Student: The target is a tail assembly chaperone from Mycobacteriales.

Target sequence: MTEKFHYTVGKKKITLPRFGNLPFGVIRKIRKLDEVEQLFTLFELVLDNDPDTLAIIDTMEQEAVQELIVAWQKDSGVTVGESEESADS

Starting binder: NNNSYKRLMFLAHFFRQMIILILSNAGDKELAEELIEEQIDRLLKKVKDPDEAEEIFEDALDAAYEIFGEKLKDLLERIRKRFYEKLRRR

The predicted pose of the binder on its target:
């Protein structure tokens, strides 16, 4: 549907490419890294020319990063009725 | 201990992420299957408890079914068979 994924972190907004549109070179570069390194390298590759967004992600708590990734993945191809946003606590 | 639990949770999350990334972006099913087998090998090397490895794998496969549904059913079933073959052999 859209070519970009938009997400709000507190008062800040971030924009990522659609998870399903990531270039294969990203997969090739991260597939052998350890789990934590995979995550950070993924964002670094995706946000290569957007250091402000990367800086926002660097400030996020681990739970918030997990929620971001889940939302990002669901946006890429999930059409099972409707997308679901996480409830506030 | 708390660090072991957190590491297992991160590993589970990242394995699922890699499976979804590969399925979303690999371009052909044979390449996707090869890449996913590599991730399975890495999972089984890192997670020695077979019940934990199975839980992580099935969580990722469930997420893949939710996203890709019937379109990739045959591929996902082949991947499931490969996982259990590898799990039994170690």
């Amino acid at each position: 549907m859209t070519e970009k994924f938009h997400y709000t972190v507190g008062k800040k907004k971030i924009t990522l490419p659609r998870f399903g549109n990531l270039p294969f070179g990203v997969i090739r570069k991260i597939r052998k890294l350890d789990e934590v390194e995979q995550l950070f390298t993924l964002f670094e590759l995706v946000l290569d020319n957007d250091p402000d967004t990367l800086a926002i992600i660097d400030t996020m708590e681990q739970e918030a990063v997990q929620e971001l990734i889940v939302a990002w993945q669901k946006d890429s191809g999930v059409t099972v009725g409707e997308s679901e946003e996480s409830a506030d606590s | 201990n708390n660090n072991s639990y957190k590491r297992l949770m991160f590993l589970a999350h990242f394995f699922r992420q890699m499976i979804i990334l590969i399925l979303s972006n690999a371009g052909d099913k044979e390449l996707a299957e090869e890449l996913i087998e590599e991730q399975i090998d890495r999972l089984l090397k890192k997670v020695k408890d077979p019940d934990e490895a199975e839980e992580i794998f099935e969580d990722a496969l469930d997420a893949a079914y939710e996203i890709f549904g019937e379109k990739l059913k045959d591929l996902l079933e082949r991947i499931r068979k490969r996982f259990y073959e590898k799990l039994r052999r170690r």

All structures and outcomes here are predicted rather than measured, so real binding may differ.

What does the binder mutation R42Y do?

Tutor: It brings a predicted loss. In the parent, Arg42 on the binder's second helix hydrogen-bonds to the backbone of target Lys32 and Leu33. Tyrosine probably cannot reproduce those bonds, though the variant has no reliable placement on the target to inspect.

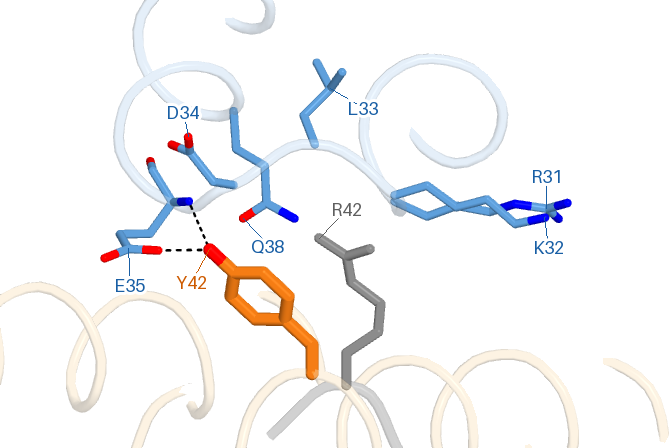
R42Y is shown near target Lys32 and Leu33, with the old side chain gray, the new one orange and target residues blue. Dashes in these pictures mark polar contacts in a single prediction; a bond that most other predictions lack is treated as absent in the text.

Student: What about N25E, on the first helix?

Tutor: This variant is expected to be a weaker binder. Binder Asn25 hydrogen-bonds to the backbone of target loop residues Phe19 and Leu22. The new complex is uncertain, but glutamate lacks the amide's hydrogen-bond donor, which may matter here.

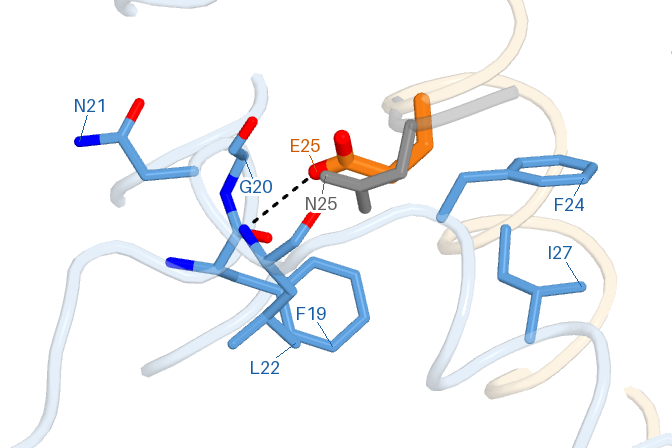
N25E is shown beside target Phe19, Gly20 and Leu22.

Student: And M18W together with I67Y?

Tutor: The pair gives a predicted loss. Binder Met18 lies against target Ile30, Arg31 and Gln38, while Ile67, on the binder's third helix, meets target Gly77. Large rings might crowd either site, but their positions are unclear and neither can be blamed alone.

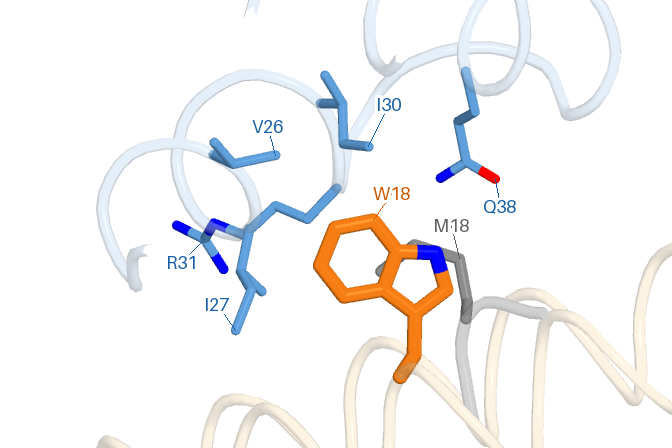
M18W is shown among target Ile30, Arg31 and Gln38.

Student: How does I67Q fare?

Tutor: Predicted binding is about the same, so the parent stays. The variant cannot be placed dependably, leaving it open whether glutamine keeps the contact with target Gly77.

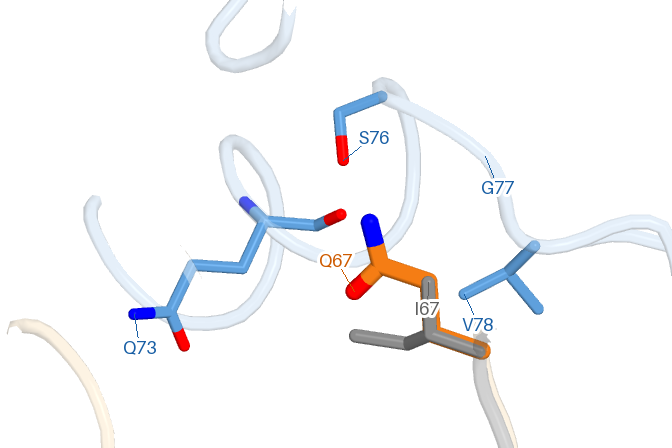
I67Q is overlaid on the parent's pose near target Gln73 and Gly77.

Student: What happens with F10L and I20W?

Tutor: A weaker binder is expected. Binder Phe10 rests on target Gln62, and binder Ile20 on target Phe19 and Gln73. One side chain shrinks as the other grows, and no trustworthy arrangement emerges to show which matters.

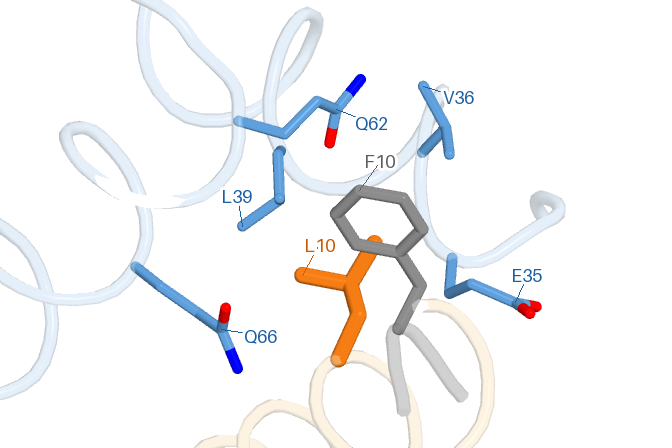
F10L is shown near target Val36, Leu39 and Gln62.

Student: What does F14Q do?

Tutor: It gives a large predicted gain, and this variant becomes the parent. Binder Phe14, on the first helix, lies against target Glu35, Val36 and Leu39. Glutamine keeps the contacts with Glu35 and Leu39, and binder Phe10 takes up Val36, while binder Leu35 loses target Arg31. A slimmer, polar side chain may suit the charged Glu35 better and let the helix settle.

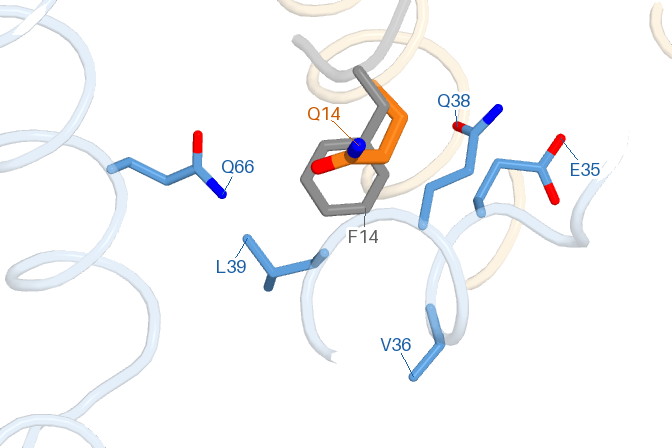
F14Q is shown beside target Glu35, Val36 and Leu39.

Student: And F10L alone, on this parent?

Tutor: No real change is predicted, and it is not kept. Leucine holds target Glu35 and Val36 but gives up the ring's reach to Leu39 and Gln62. Binder Gln14 gains a hydrogen bond to target Gln38, which may compensate.

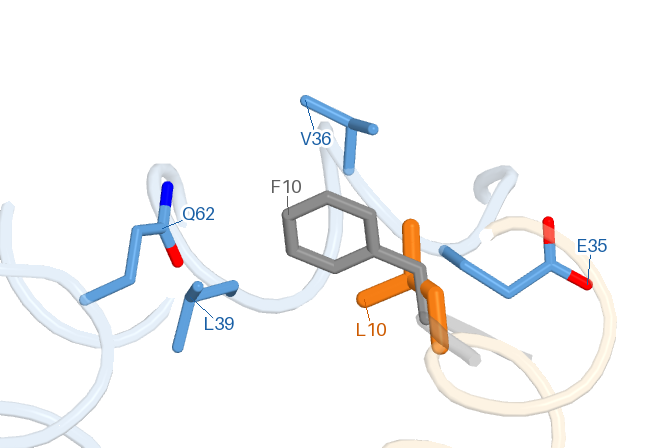
F10L is shown with target Glu35, Val36, Leu39 and Gln62.

Student: What about N25V?

Tutor: That is a predicted loss. Valine still touches target Gly20 and Leu22 and adds Ile27, but the hydrogen bonds to the backbone of target Phe19 and Leu22 disappear. Nonpolar contact seems a poor substitute for them.

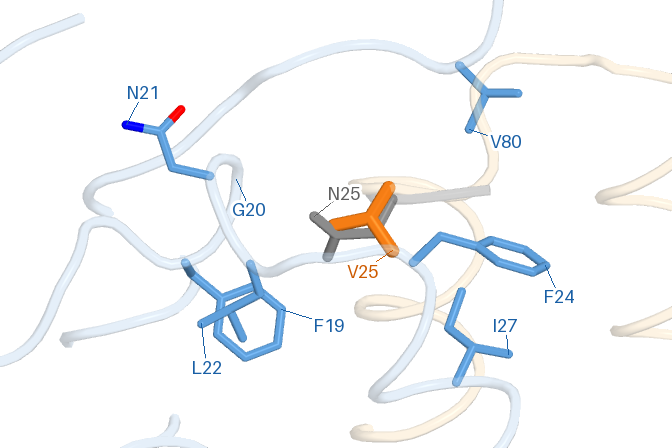
N25V is shown near target Phe19, Leu22 and Ile27.

Student: How do E38Y and I67V do together?

Tutor: The variant is expected to be a weaker binder. Glu38, on the binder's second helix, forms salt bridges with target Arg31 and Lys32, whereas tyrosine only leans on Lys32. Binder Arg42 also loses its bond to the Lys32 backbone, although binder Lys71 gains one to the backbone of target Val80. Binder position 67 only grazes the target either way, so lost charge pairing is a likely cause, though not an isolated one.

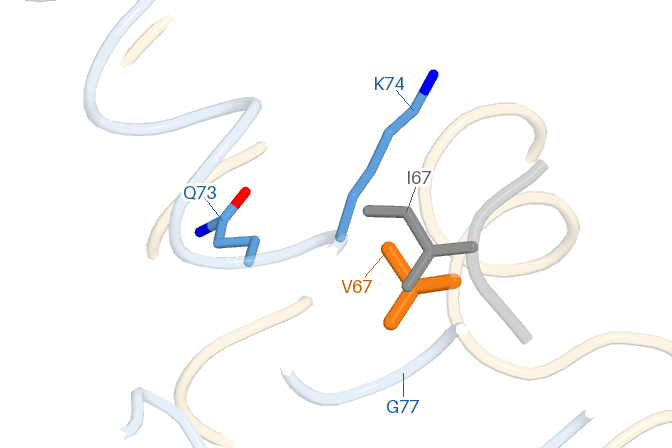
I67V is shown near target Gln73, Lys74 and Gly77.

Student: What comes of I22Y?

Tutor: A large predicted loss. Both side chains touch target Ile27 from the first helix, but with tyrosine, binder Met18 and Glu38 stop packing against target Arg31, and binder Gln39 loses its hydrogen bond to that residue's backbone. New bonds to target Gln38 and Gln73 appear elsewhere. The bulky ring may wedge Arg31 away from its partners.

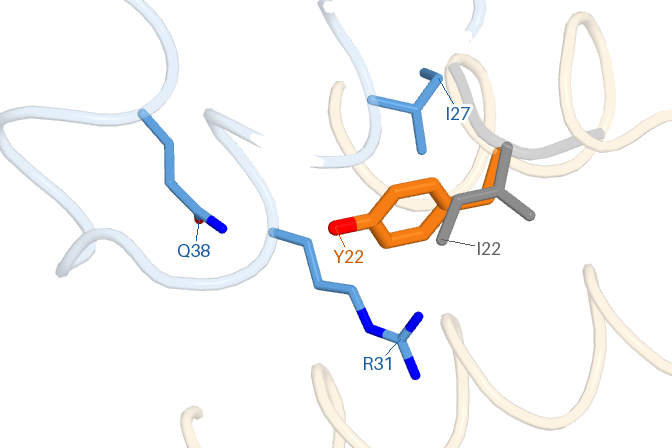
I22Y is shown with target Ile27, Arg31 and Gln38.

Student: And Q17L with K71R?

Tutor: This variant is expected to be a stronger binder, and both mutations carry forward. Binder residue 17 trades contact with target Ile69 for Phe19 and Leu42. On the fourth helix, binder residue 71 gives up a salt bridge with target Glu82 and rests on Gly81, while binder Ile67 picks up target Lys74. Leucine reaching a hydrophobic patch is a plausible explanation, but the credit belongs to the pair.

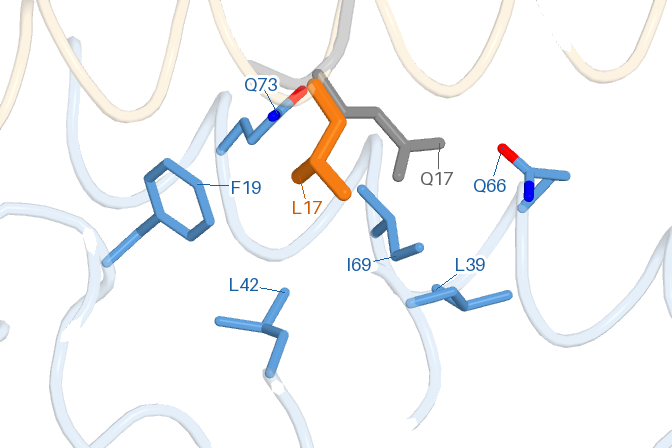
Q17L is shown among target Phe19, Leu42 and Ile69.

Student: What if the reversal L17Q is combined with M18L?

Tutor: Then a much weaker binder is expected. Binder Gln17 leaves target Phe19 and Leu42 for Ile69 and hydrogen bonds with Gln66 and Gln73. Binder Leu18 keeps target Ile30 and Arg31 but misses Gln38, and binder Glu38 no longer packs against target Arg31 and Lys32. Losing the hydrophobic contact at 17 and methionine's flexible reach at 18 could both contribute.

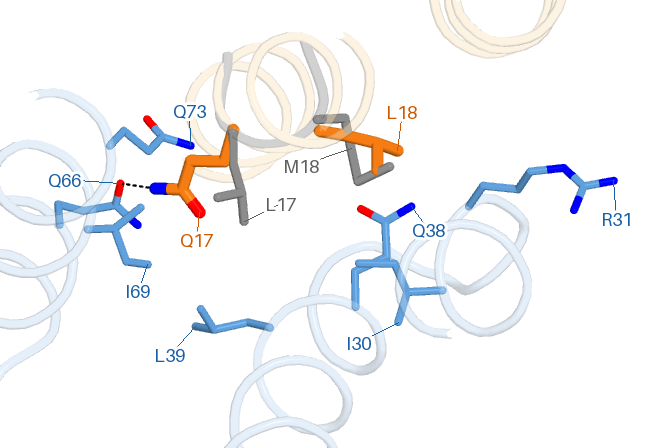
L17Q and M18L are shown near target Ile30, Arg31, Gln66 and Ile69.

Student: What does M9K do?

Tutor: It is predicted to be about neutral, so the parent stands. Binder Met9 has no lasting target contact, and lysine merely brushes target Glu63, probably too loosely for the opposite charges to help. Binder Ile67 also slips off target Lys74.

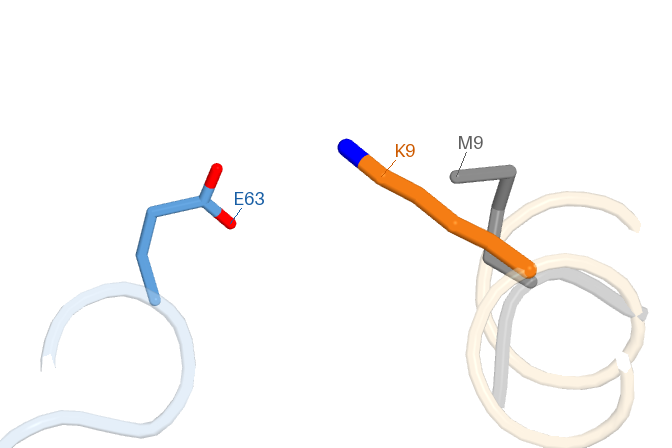
M9K is shown near target Glu63.

Student: And K81R?

Tutor: Neither a gain nor a loss is predicted, and it is not carried forward. This position on the binder's fourth helix makes no consistent target contact with either side chain. Binder Leu11 and Ile67 lose touch with target Glu35 and Lys74, respectively, at no evident cost.

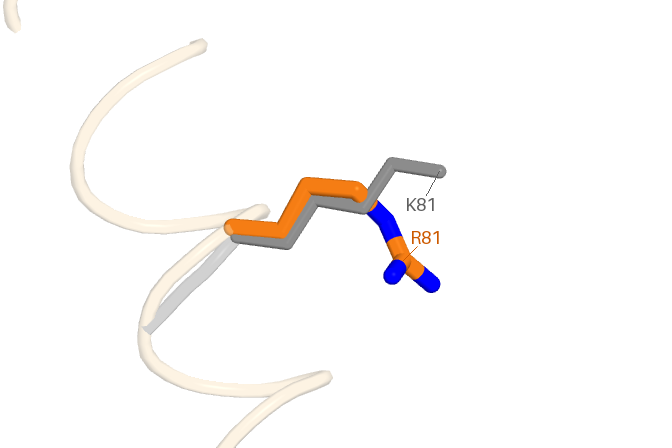
K81R is shown with no target residue close enough to draw.

Student: What about R16E with I20Y?

Tutor: Together they cause a large predicted loss. Binder Arg16 skims target Gln66 and Gln73, and glutamate skims only Gln73. Binder Tyr20 keeps isoleucine's partners, target Phe19 and Gln73, but binder Ser24 loses Phe19 and binder Ile67 loses target Gln73 and Lys74. A new salt bridge joins binder Lys46 to target Asp34. The ring may displace its neighbours, or the charge reversal may hurt.

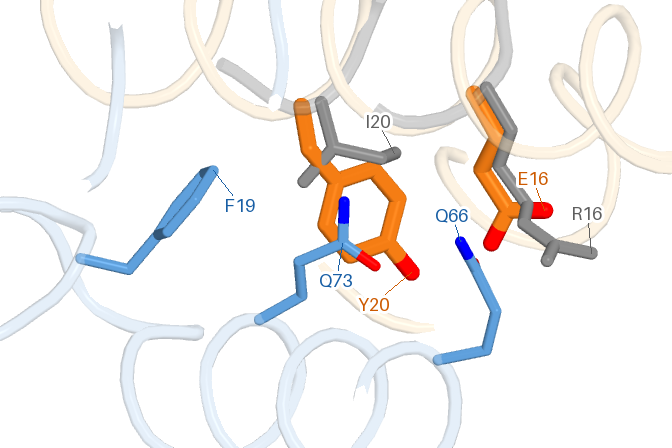
I20Y and R16E are shown with target Phe19, Gln66 and Gln73.

Student: How does H13V fare?

Tutor: It is expected to be a far weaker binder. Valine touches target Gln66 as histidine does, so the local contact does not explain it. Further off, binder Ser24 loses target Phe19, and binder Glu38 loses its packing against target Arg31 and its salt bridge with Lys32. A short, beta-branched residue may shift how the first helix sits.

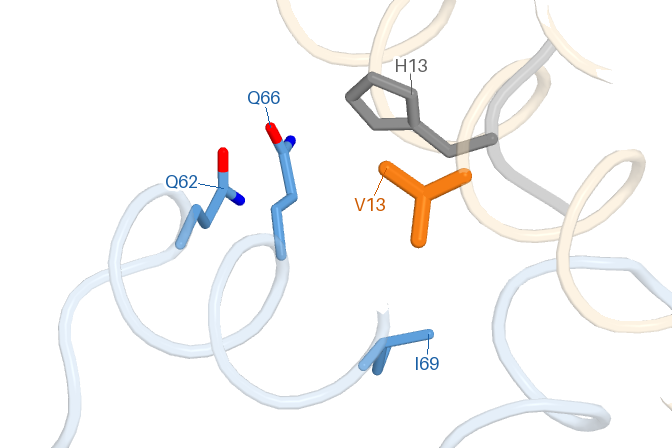
H13V is shown near target Gln62, Gln66 and Ile69.

Student: What happens with N25W?

Tutor: The result is a predicted loss. Tryptophan lies against target Phe24 and Ile27, abandoning asparagine's hydrogen bonds to the loop backbone. Binder Leu21 exchanges target Ile30 for Leu22, and binder Ile67 loses target Gln73 and Lys74. As with glutamate and valine, the missing small amide seems to be the problem.

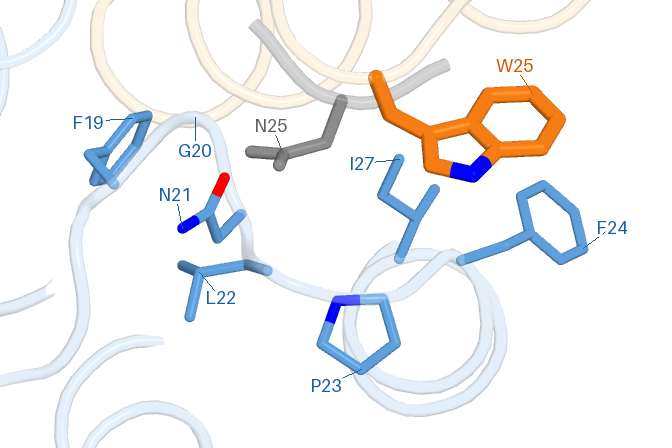
N25W is shown beside target Phe19, Leu22, Phe24 and Ile27.

Student: And H13R?

Tutor: Expected binding is essentially unchanged, and the parent is retained. Arginine keeps the contact with target Gln66 and adds a salt bridge to target Glu63, which may be too exposed to water to add much. Set beside valine, it suggests that this position needs reach or an unbranched base more than histidine itself.

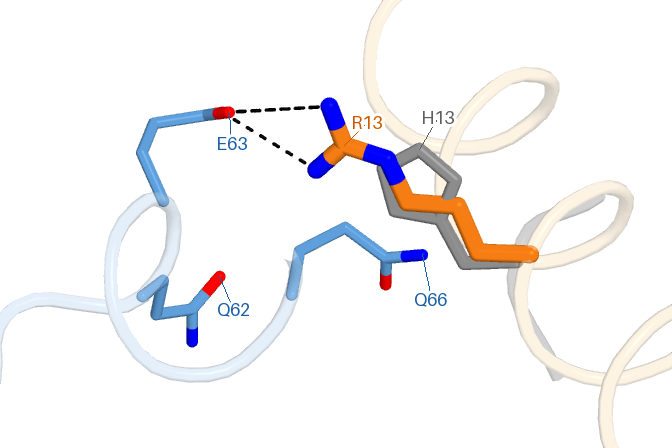
H13R is shown with target Gln62, Glu63 and Gln66.

Student: Which design comes out best overall?

Tutor: The one carrying F14Q, Q17L and K71R, which is expected to be a much stronger binder than the starting design and has a confidently modelled interface.

Its sequence: NNNSYKRLMFLAHQFRLMIILILSNAGDKELAEELIEEQIDRLLKKVKDPDEAEEIFEDALDAAYEIFGERLKDLLERIRKRFYEKLRRR

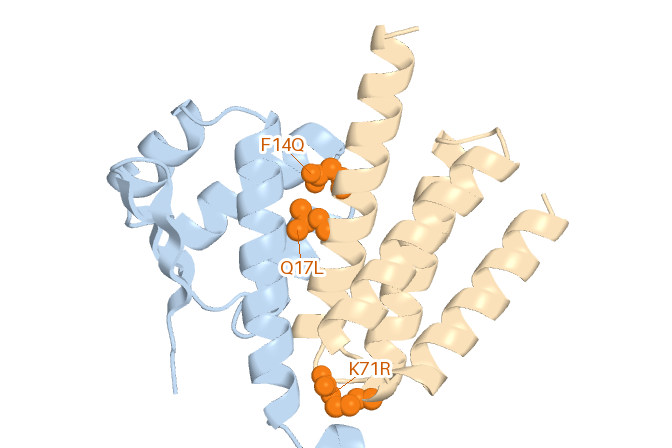
The final complex is shown with the target pale blue, the binder pale orange and the side chains from F14Q, Q17L and K71R as orange spheres.

Student: So what does this target want from a binder?

Tutor: The predictions favor a first helix that lays moderately sized hydrophobic side chains, binder Leu17, Met18, Ile20, Leu21 and Ile22, across target Phe19, Ile27, Ile30 and Leu42. Support for Leu17 comes jointly with binder Arg71. At binder position 14, beside target Glu35, they strongly prefer glutamine to phenylalanine. Binder position 10 accepts phenylalanine or leucine, and position 13 accepts histidine or arginine but disfavors valine.

Around that core, they favor well-placed polar groups: binder Asn25 bonding to the backbone of target Phe19 and Leu22, binder Glu38 pairing with target Arg31 and Lys32, and binder Gln39 and Arg42 holding the target backbone from Arg31 to Leu33. Extra positive charge near target Glu63 brings no predicted gain.

They argue against replacing those polar anchors and against adding large rings to the interface. Aromatic residues at binder positions 22, 25 and 42 each give a predicted loss, as do the paired mutations that put them at 18, 20, 38 or 67, where the individual effects remain uncertain.